User: The target is a DUF4348 domain-containing protein from Fulvivirga: MLLLTVRKIQFDLSYLQLHKIRRLNHASLSPNINNSHLRHALIYRLFERHTFLTSIEIHTQAKEDFNVFFERFKSDSLFQVSRTLFPFKEKYLDIYDDSMIEEEKALKDWHHLRFEYKKDYATREIDAYKQEVNIFTDTAKILLLGIDNGINVHYYFIKKQEKWFLSYKEDLST
The starting design is a 66-residue minibinder: MSPRLRALLEELARLKRELRARRRREGEPTGLSPIDPDDIDDPEQAAALRYIKIVQKAYSREKAAS
Where do they meet?

Reply: The binder's first helix lies against the target's Tyr92, Asp94, Ile95 and Tyr96. Its long loop passes target His111, Arg114 and Arg124, and its second helix meets target Ile126, Asp127, Asp148 to Gly150, and Thr174. Throughout, residues numbered up to 66 are the binder's, and higher ones are the target's. The structures are models, so every effect on binding is a prediction rather than a measurement.

User: Does Ile35Thr leave binding unchanged?

Reply: No, predicted binding goes up. Neither side chain keeps contact with the target from this loop position, so any effect is probably indirect. Elsewhere, Lys57 and Arg61 form salt bridges with target Asp148, and Lys57 trades packing against Glu125 for a hydrogen bond to its backbone. This variant becomes the parent, the best design so far and the base for further changes.

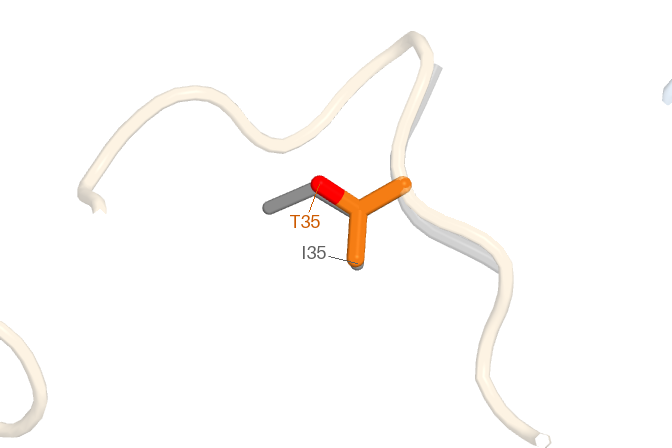
Ile35Thr, with the old side chain gray and the new one orange; target residues, blue in the close-ups, are too distant to appear here. Dashes in these pictures mark polar contacts in a single prediction; the text follows the consensus of the predictions, so the two can differ.

User: How's binding affected by Gly27Phe with Tyr59Thr?

Reply: Very negatively, with no reliable complex predicted, so the parent stays. In the parent, the backbone of loop residue Gly27 hydrogen-bonds to target His111, and Tyr59 in the second helix rests on Thr174. Phenylalanine may disfavor a bend that glycine allows, and threonine has less reach than tyrosine, but either could be responsible.

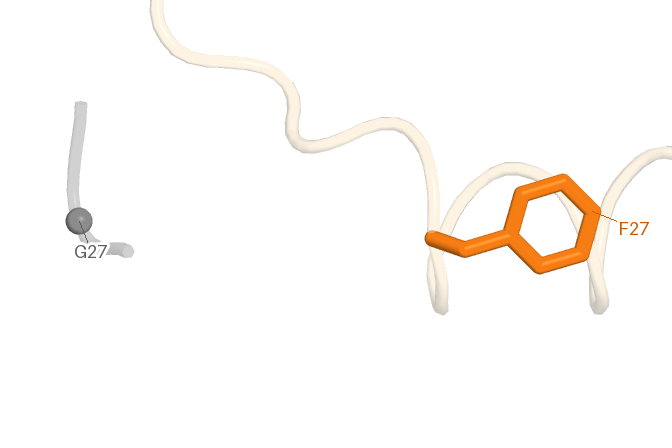
Gly27Phe laid onto the parent's pose, with no target residue near enough to draw.

User: Does Leu9Lys with Glu26Ala reduce binding to the target?

Reply: No, the prediction is that it increases it. Both sit in the first helix. Leu9 only grazes target Ile95 and Tyr96 in the parent, whereas lysine makes a salt bridge with Asp98. Position 26 has no lasting contact either way, so the new charge pair is the likelier cause, though it isn't tested alone. Both changes carry forward.

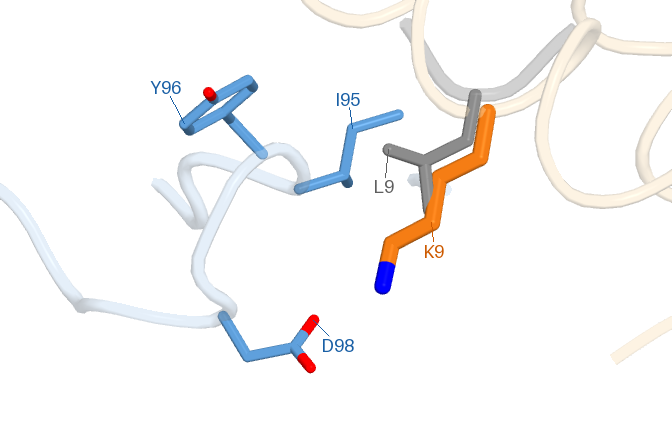
Leu9Lys beside target Ile95, Tyr96 and Asp98.

User: Do Leu12Ile, Gln56Phe, Tyr59Arg and Ser60Ala together leave binding unchanged?

Reply: No, expected binding drops sharply, and the variant has no dependable placement. In the parent, Leu12 meets target Ile95, Tyr59 meets Thr174, and Ser60 meets Asn149. Gln56 lies against Gly150 and hydrogen-bonds to the Thr174 backbone, a bond phenylalanine's side chain cannot make. That is only one possible cause among these changes, and none is kept.

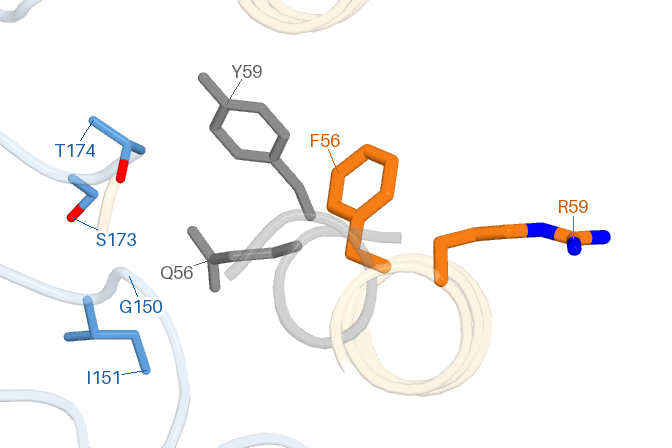
Gln56Phe and Tyr59Arg laid onto the parent's pose, near target Gly150, Ile151, Ser173 and Thr174.

User: How's binding affected by Ser60Ala alone?

Reply: It isn't, really, in the prediction. Both small side chains sit against target Asn149 from the second helix, so the hydroxyl seems dispensable. This also suggests that the previous variant's trouble lies in its other changes. The parent keeps serine.

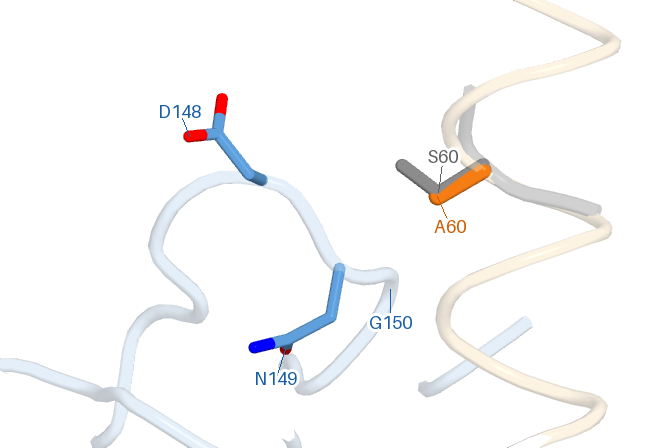
Ser60Ala beside target Asp148, Asn149 and Gly150.

User: Does Ala13Leu with Asp39Glu reduce binding to the target?

Reply: Yes, it reduces predicted binding greatly, leaving no trustworthy complex. Ala13 in the first helix nestles against target Ile95 and Tyr96, where leucine may not fit. Asp39 in the loop pairs with Arg114, and glutamate keeps the charge but shifts its position. The two effects can't be separated, and the parent stands.

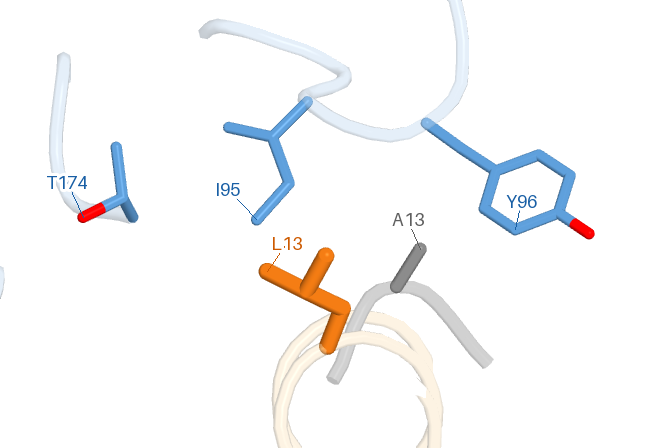
Ala13Leu near target Ile95, Tyr96 and Thr174.

User: Does Glu28Tyr with Lys53Glu leave binding unchanged?

Reply: No, computed binding falls steeply, without a convincing bound arrangement. Glu28 in the loop only brushes target His111, but Lys53 in the second helix makes a salt bridge with Asp127. Reversing that charge would put two acids together, which makes it the stronger suspect. Neither change is kept.

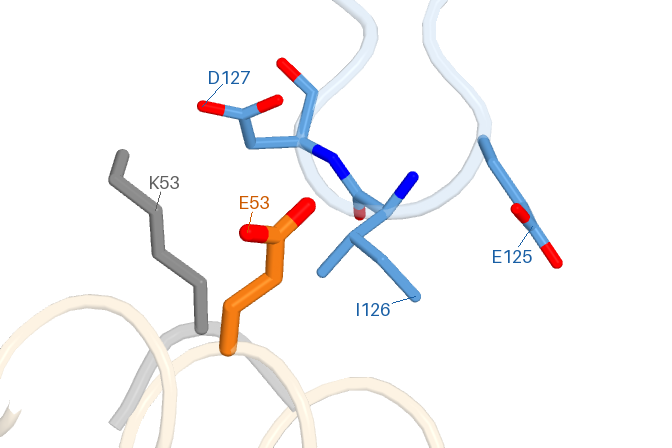
Lys53Glu laid onto the parent's pose, near target Glu125, Ile126 and Asp127.

User: How's binding affected by Gly31Asp, Ala48Ser, Ile52Val and Ser60Ala together?

Reply: Positively, according to the prediction. Gly31 in the loop hardly reaches target Lys169, while aspartate forms a salt bridge with it, despite coming near the like-charged Glu90. Positions 48 and 52 in the second helix stay clear of the target, and Ala60, neutral by itself, still meets Asn149. The salt bridge is a plausible source of the gain, but no variant isolates it. All four changes enter the parent.

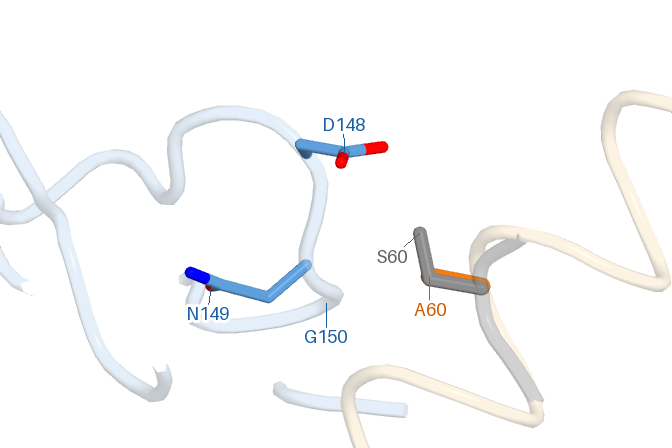
Ser60Ala in this variant, with target Asp148, Asn149 and Gly150.

User: Does Lys16Leu with Ala60Tyr reduce binding to the target?

Reply: Yes, modelled binding is much lower, and both are dropped. Lys16 in the first helix hydrogen-bonds to the backbone of target Ser173, and leucine gives that up to lean on Ile95. Tyr60 spreads beyond Asn149 onto Asp148 and Gly150, while Ser33 loses its own bond to Ser173. The added surface may not repay the lost bonds, or the ring may crowd a spot that suits small residues.

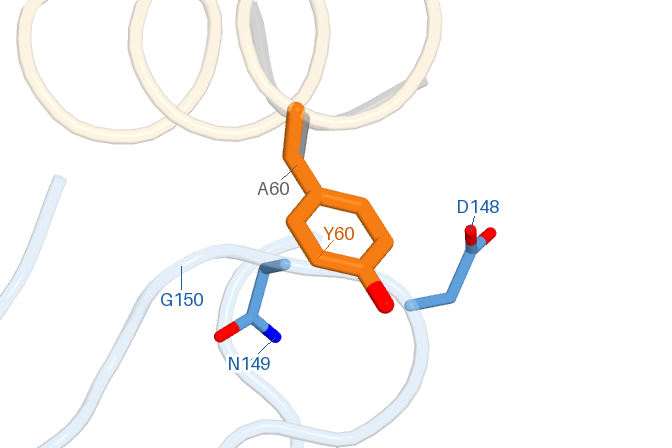
Ala60Tyr against target Asp148, Asn149 and Gly150.

User: Does Lys9Pro leave binding unchanged?

Reply: No, predicted binding goes down a long way. Proline touches target Ile95 but loses the salt bridge with Asp98. Further along the helix, Ala13 loses contact with Ile95 and Tyr96, and Arg17 with Tyr96. Proline lacks the backbone hydrogen a helix relies on, so distortion probably compounds the lost charge. Lysine stays.

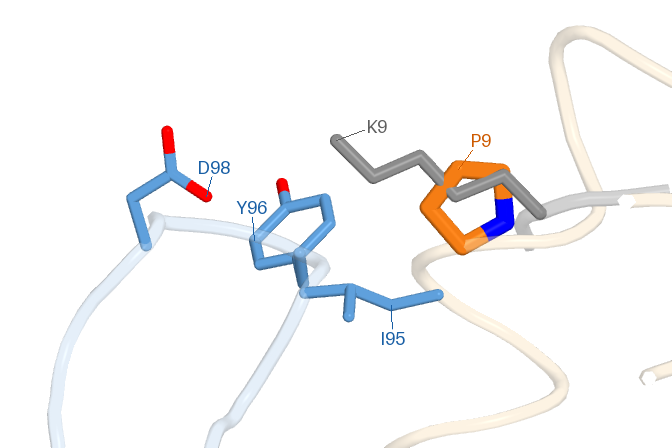
Lys9Pro beside target Ile95, Tyr96 and Asp98.

User: How's binding affected by Leu12Ala with Lys53Leu?

Reply: Negatively, by a large predicted margin, so the parent is retained. Shrinking Leu12 leaves only a faint touch on target Ile95. Leu53 still lies against Ile126 and Asp127 but cannot form lysine's salt bridge. Each helix gives something up, and both losses may contribute.

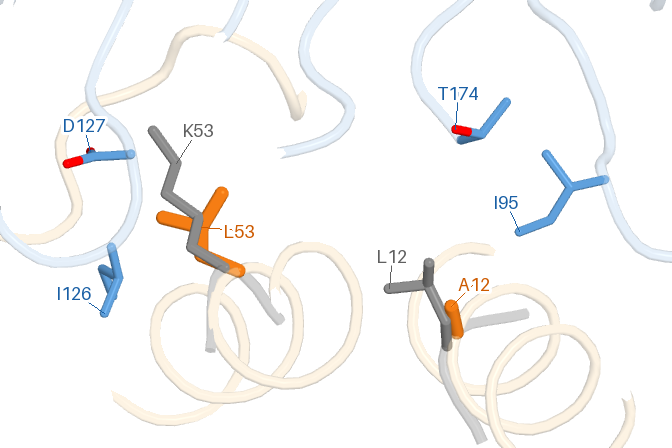
Lys53Leu and Leu12Ala, with target Ile95, Ile126, Asp127 and Thr174.

User: Does Gln56His reduce binding to the target?

Reply: Yes, the predicted reduction is large, and glutamine stays. The local contacts don't explain it: histidine keeps the interactions with target Gly150 and Thr174, adds a bond to the Gly150 backbone, and touches Ile151. Elsewhere, Lys16 loses its bond to Ser173 and Pro34 leaves Val153, so the rigid ring may be accommodated at its neighbors' expense.

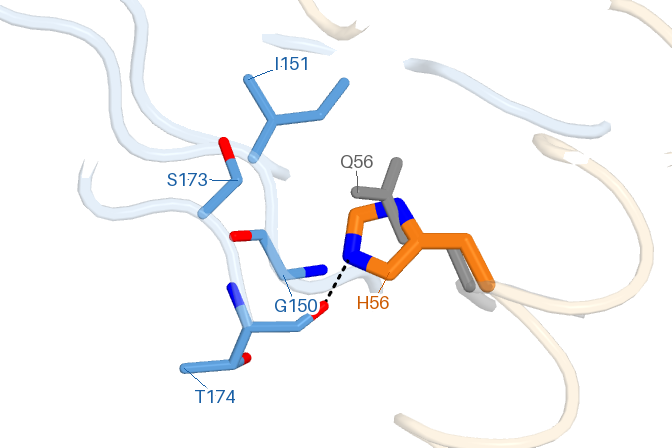
Gln56His among target Gly150, Ile151, Ser173 and Thr174.

User: Do Leu12Ile, Lys16Pro, Arg20Leu and Arg61Glu together leave binding unchanged?

Reply: No, expected binding goes down heavily. Ile12 keeps target Ile95 and adds Thr174, and Leu20 keeps Tyr92. Pro16 loses the Ser173 bond, and Glu61 loses arginine's marginal contact with Asp148. The Lys9 salt bridge with Asp98 also disappears. A proline disturbing the first helix would fit, although the other changes aren't cleared. The parent stands.

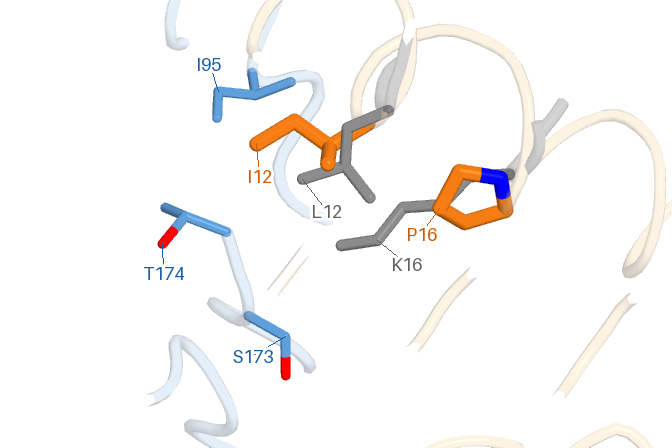
Leu12Ile and Lys16Pro near target Ile95, Ser173 and Thr174.

User: How's binding affected by Arg17Leu with Asp36Glu?

Reply: Negatively, in the prediction, and neither is kept. Arg17 in the first helix pairs with target Asp94 and lies along Tyr96, while Asp36 in the loop pairs with Arg124. Neither replacement holds a contact. Glutamate has the same charge as aspartate, so length may matter at 36, though its share of the decline is unknown.

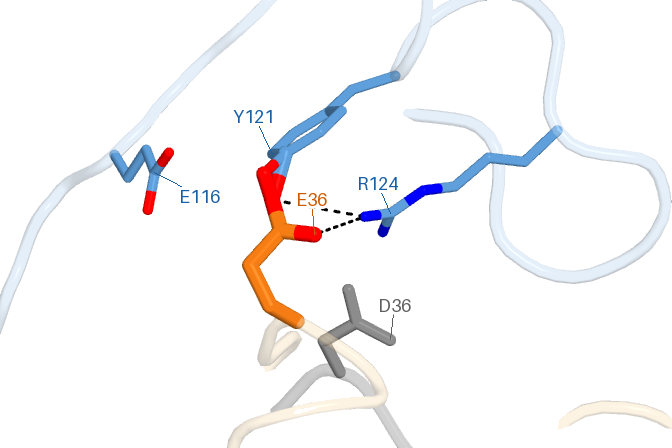
Asp36Glu near target Glu116, Tyr121 and Arg124.

User: Do Leu12Ile, Arg17Ala, Glu28Ile and Ser33Leu together reduce binding to the target?

Reply: Yes, severely, with no credible complex predicted. Alanine cannot make Arg17's salt bridge with target Asp94. Ser33 in the loop touches Ile151 and hydrogen-bonds to Ser173, and leucine replaces its hydroxyl with bulk. The Leu12 contact with Ile95 and the light Glu28 contact with His111 are also at stake, so no single cause stands out. The parent remains.

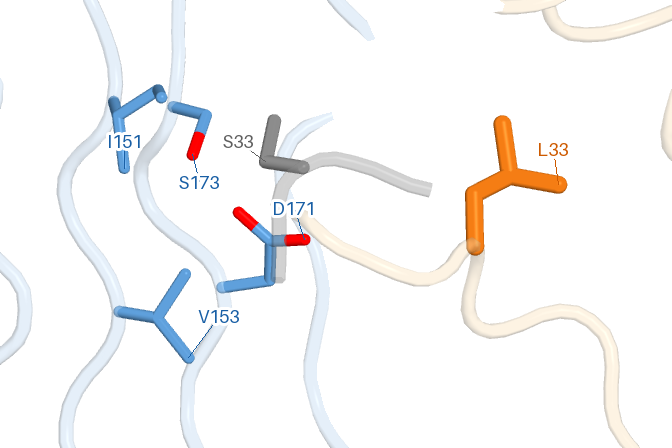
Ser33Leu laid onto the parent's pose, near target Ile151, Val153, Asp171 and Ser173.

User: Does Lys53Gln leave binding unchanged?

Reply: No, computed binding goes down. Glutamine still touches target Asp127 but loses the salt bridge and the contact with Ile126. The loop's bonds from Gly27 to His111 and Ser33 to Ser173 go too. This single change supports the idea that position 53 needs a positive charge, consistent with the glutamate and leucine variants. Lysine stays.

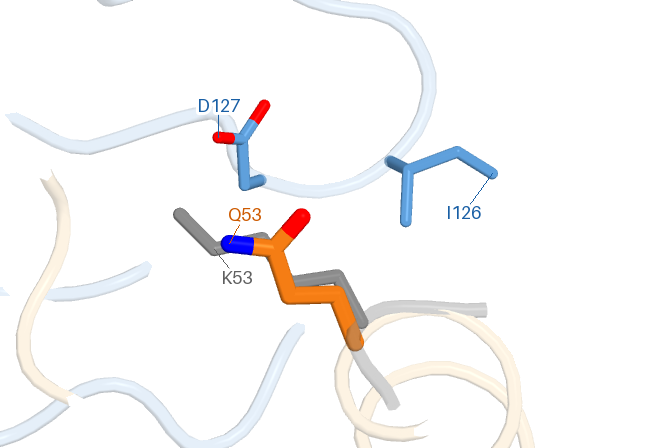
Lys53Gln beside target Ile126 and Asp127.

User: How's binding affected by Pro34Phe with Lys63Ala?

Reply: Negatively, as modelled, so neither carries forward. Pro34 in the loop rests on target Val153, whereas phenylalanine reaches Leu113, Phe115 and Leu144. Ala63 in the second helix loses a slight touch on Thr174, and Lys16 loses its Ser173 bond. The new hydrophobic contacts look attractive, but proline may be needed to shape the loop, and the two changes aren't separated.

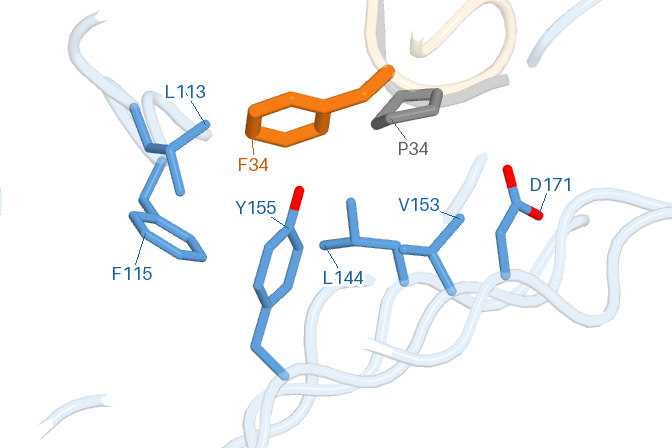
Pro34Phe among target Leu113, Phe115, Leu144, Val153, Tyr155 and Asp171.

User: Which design is best overall?

Reply: The one combining Leu9Lys, Glu26Ala, Gly31Asp, Ile35Thr, Ala48Ser, Ile52Val and Ser60Ala. Its predicted binding is far better than the starting design's, and its interface is modelled with confidence. Its sequence is: MSPRLRALKEELARLKRELRARRRRAGEPTDLSPTDPDDIDDPEQAASLRYVKIVQKAYAREKAAS

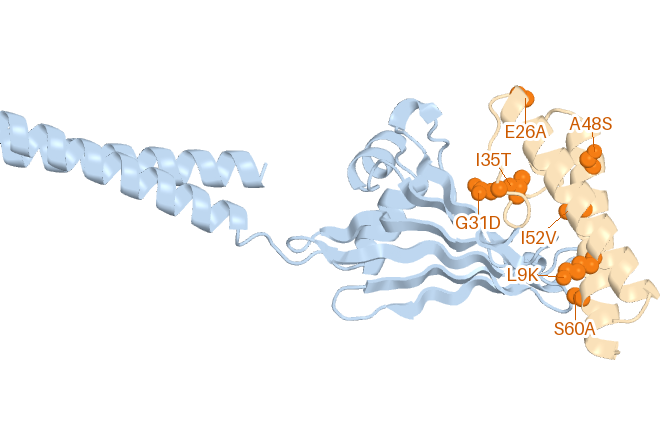
The whole final complex, with the target pale blue, the binder pale orange, and side chains that differ from the start as orange spheres.

User: What does this target want from a binder?

Reply: The predictions favor matched charges around snug packing. On the helices, Lys9, Arg17, Arg24 and Lys53 pair with target Asp98, Asp94, Glu103 and Asp127. In the loop, aspartates at 31, 36 and 39 pair with target Lys169, Arg124 and Arg114.

The favored packing puts Leu12 and a small Ala13 at the target's Ile95 and Tyr96 patch, Pro34 on Val153, Ile54 and Lys57 on Ile126, Tyr59 on Thr174, and alanine or serine at 60 beside Asn149. Lys16, Ser33 and Gln56 supply hydrogen bonds to target Ser173 and Thr174.

The predictions disfavor proline within the first helix, loss of the charge at 53, and a ring at 56. Added bulk at 13, 27, 33, 34 or 60 and longer acids at 36 or 39 also look risky, though those changes appear only in combinations. Extra contact at one position does not ensure better predicted binding, especially when established bonds elsewhere are lost.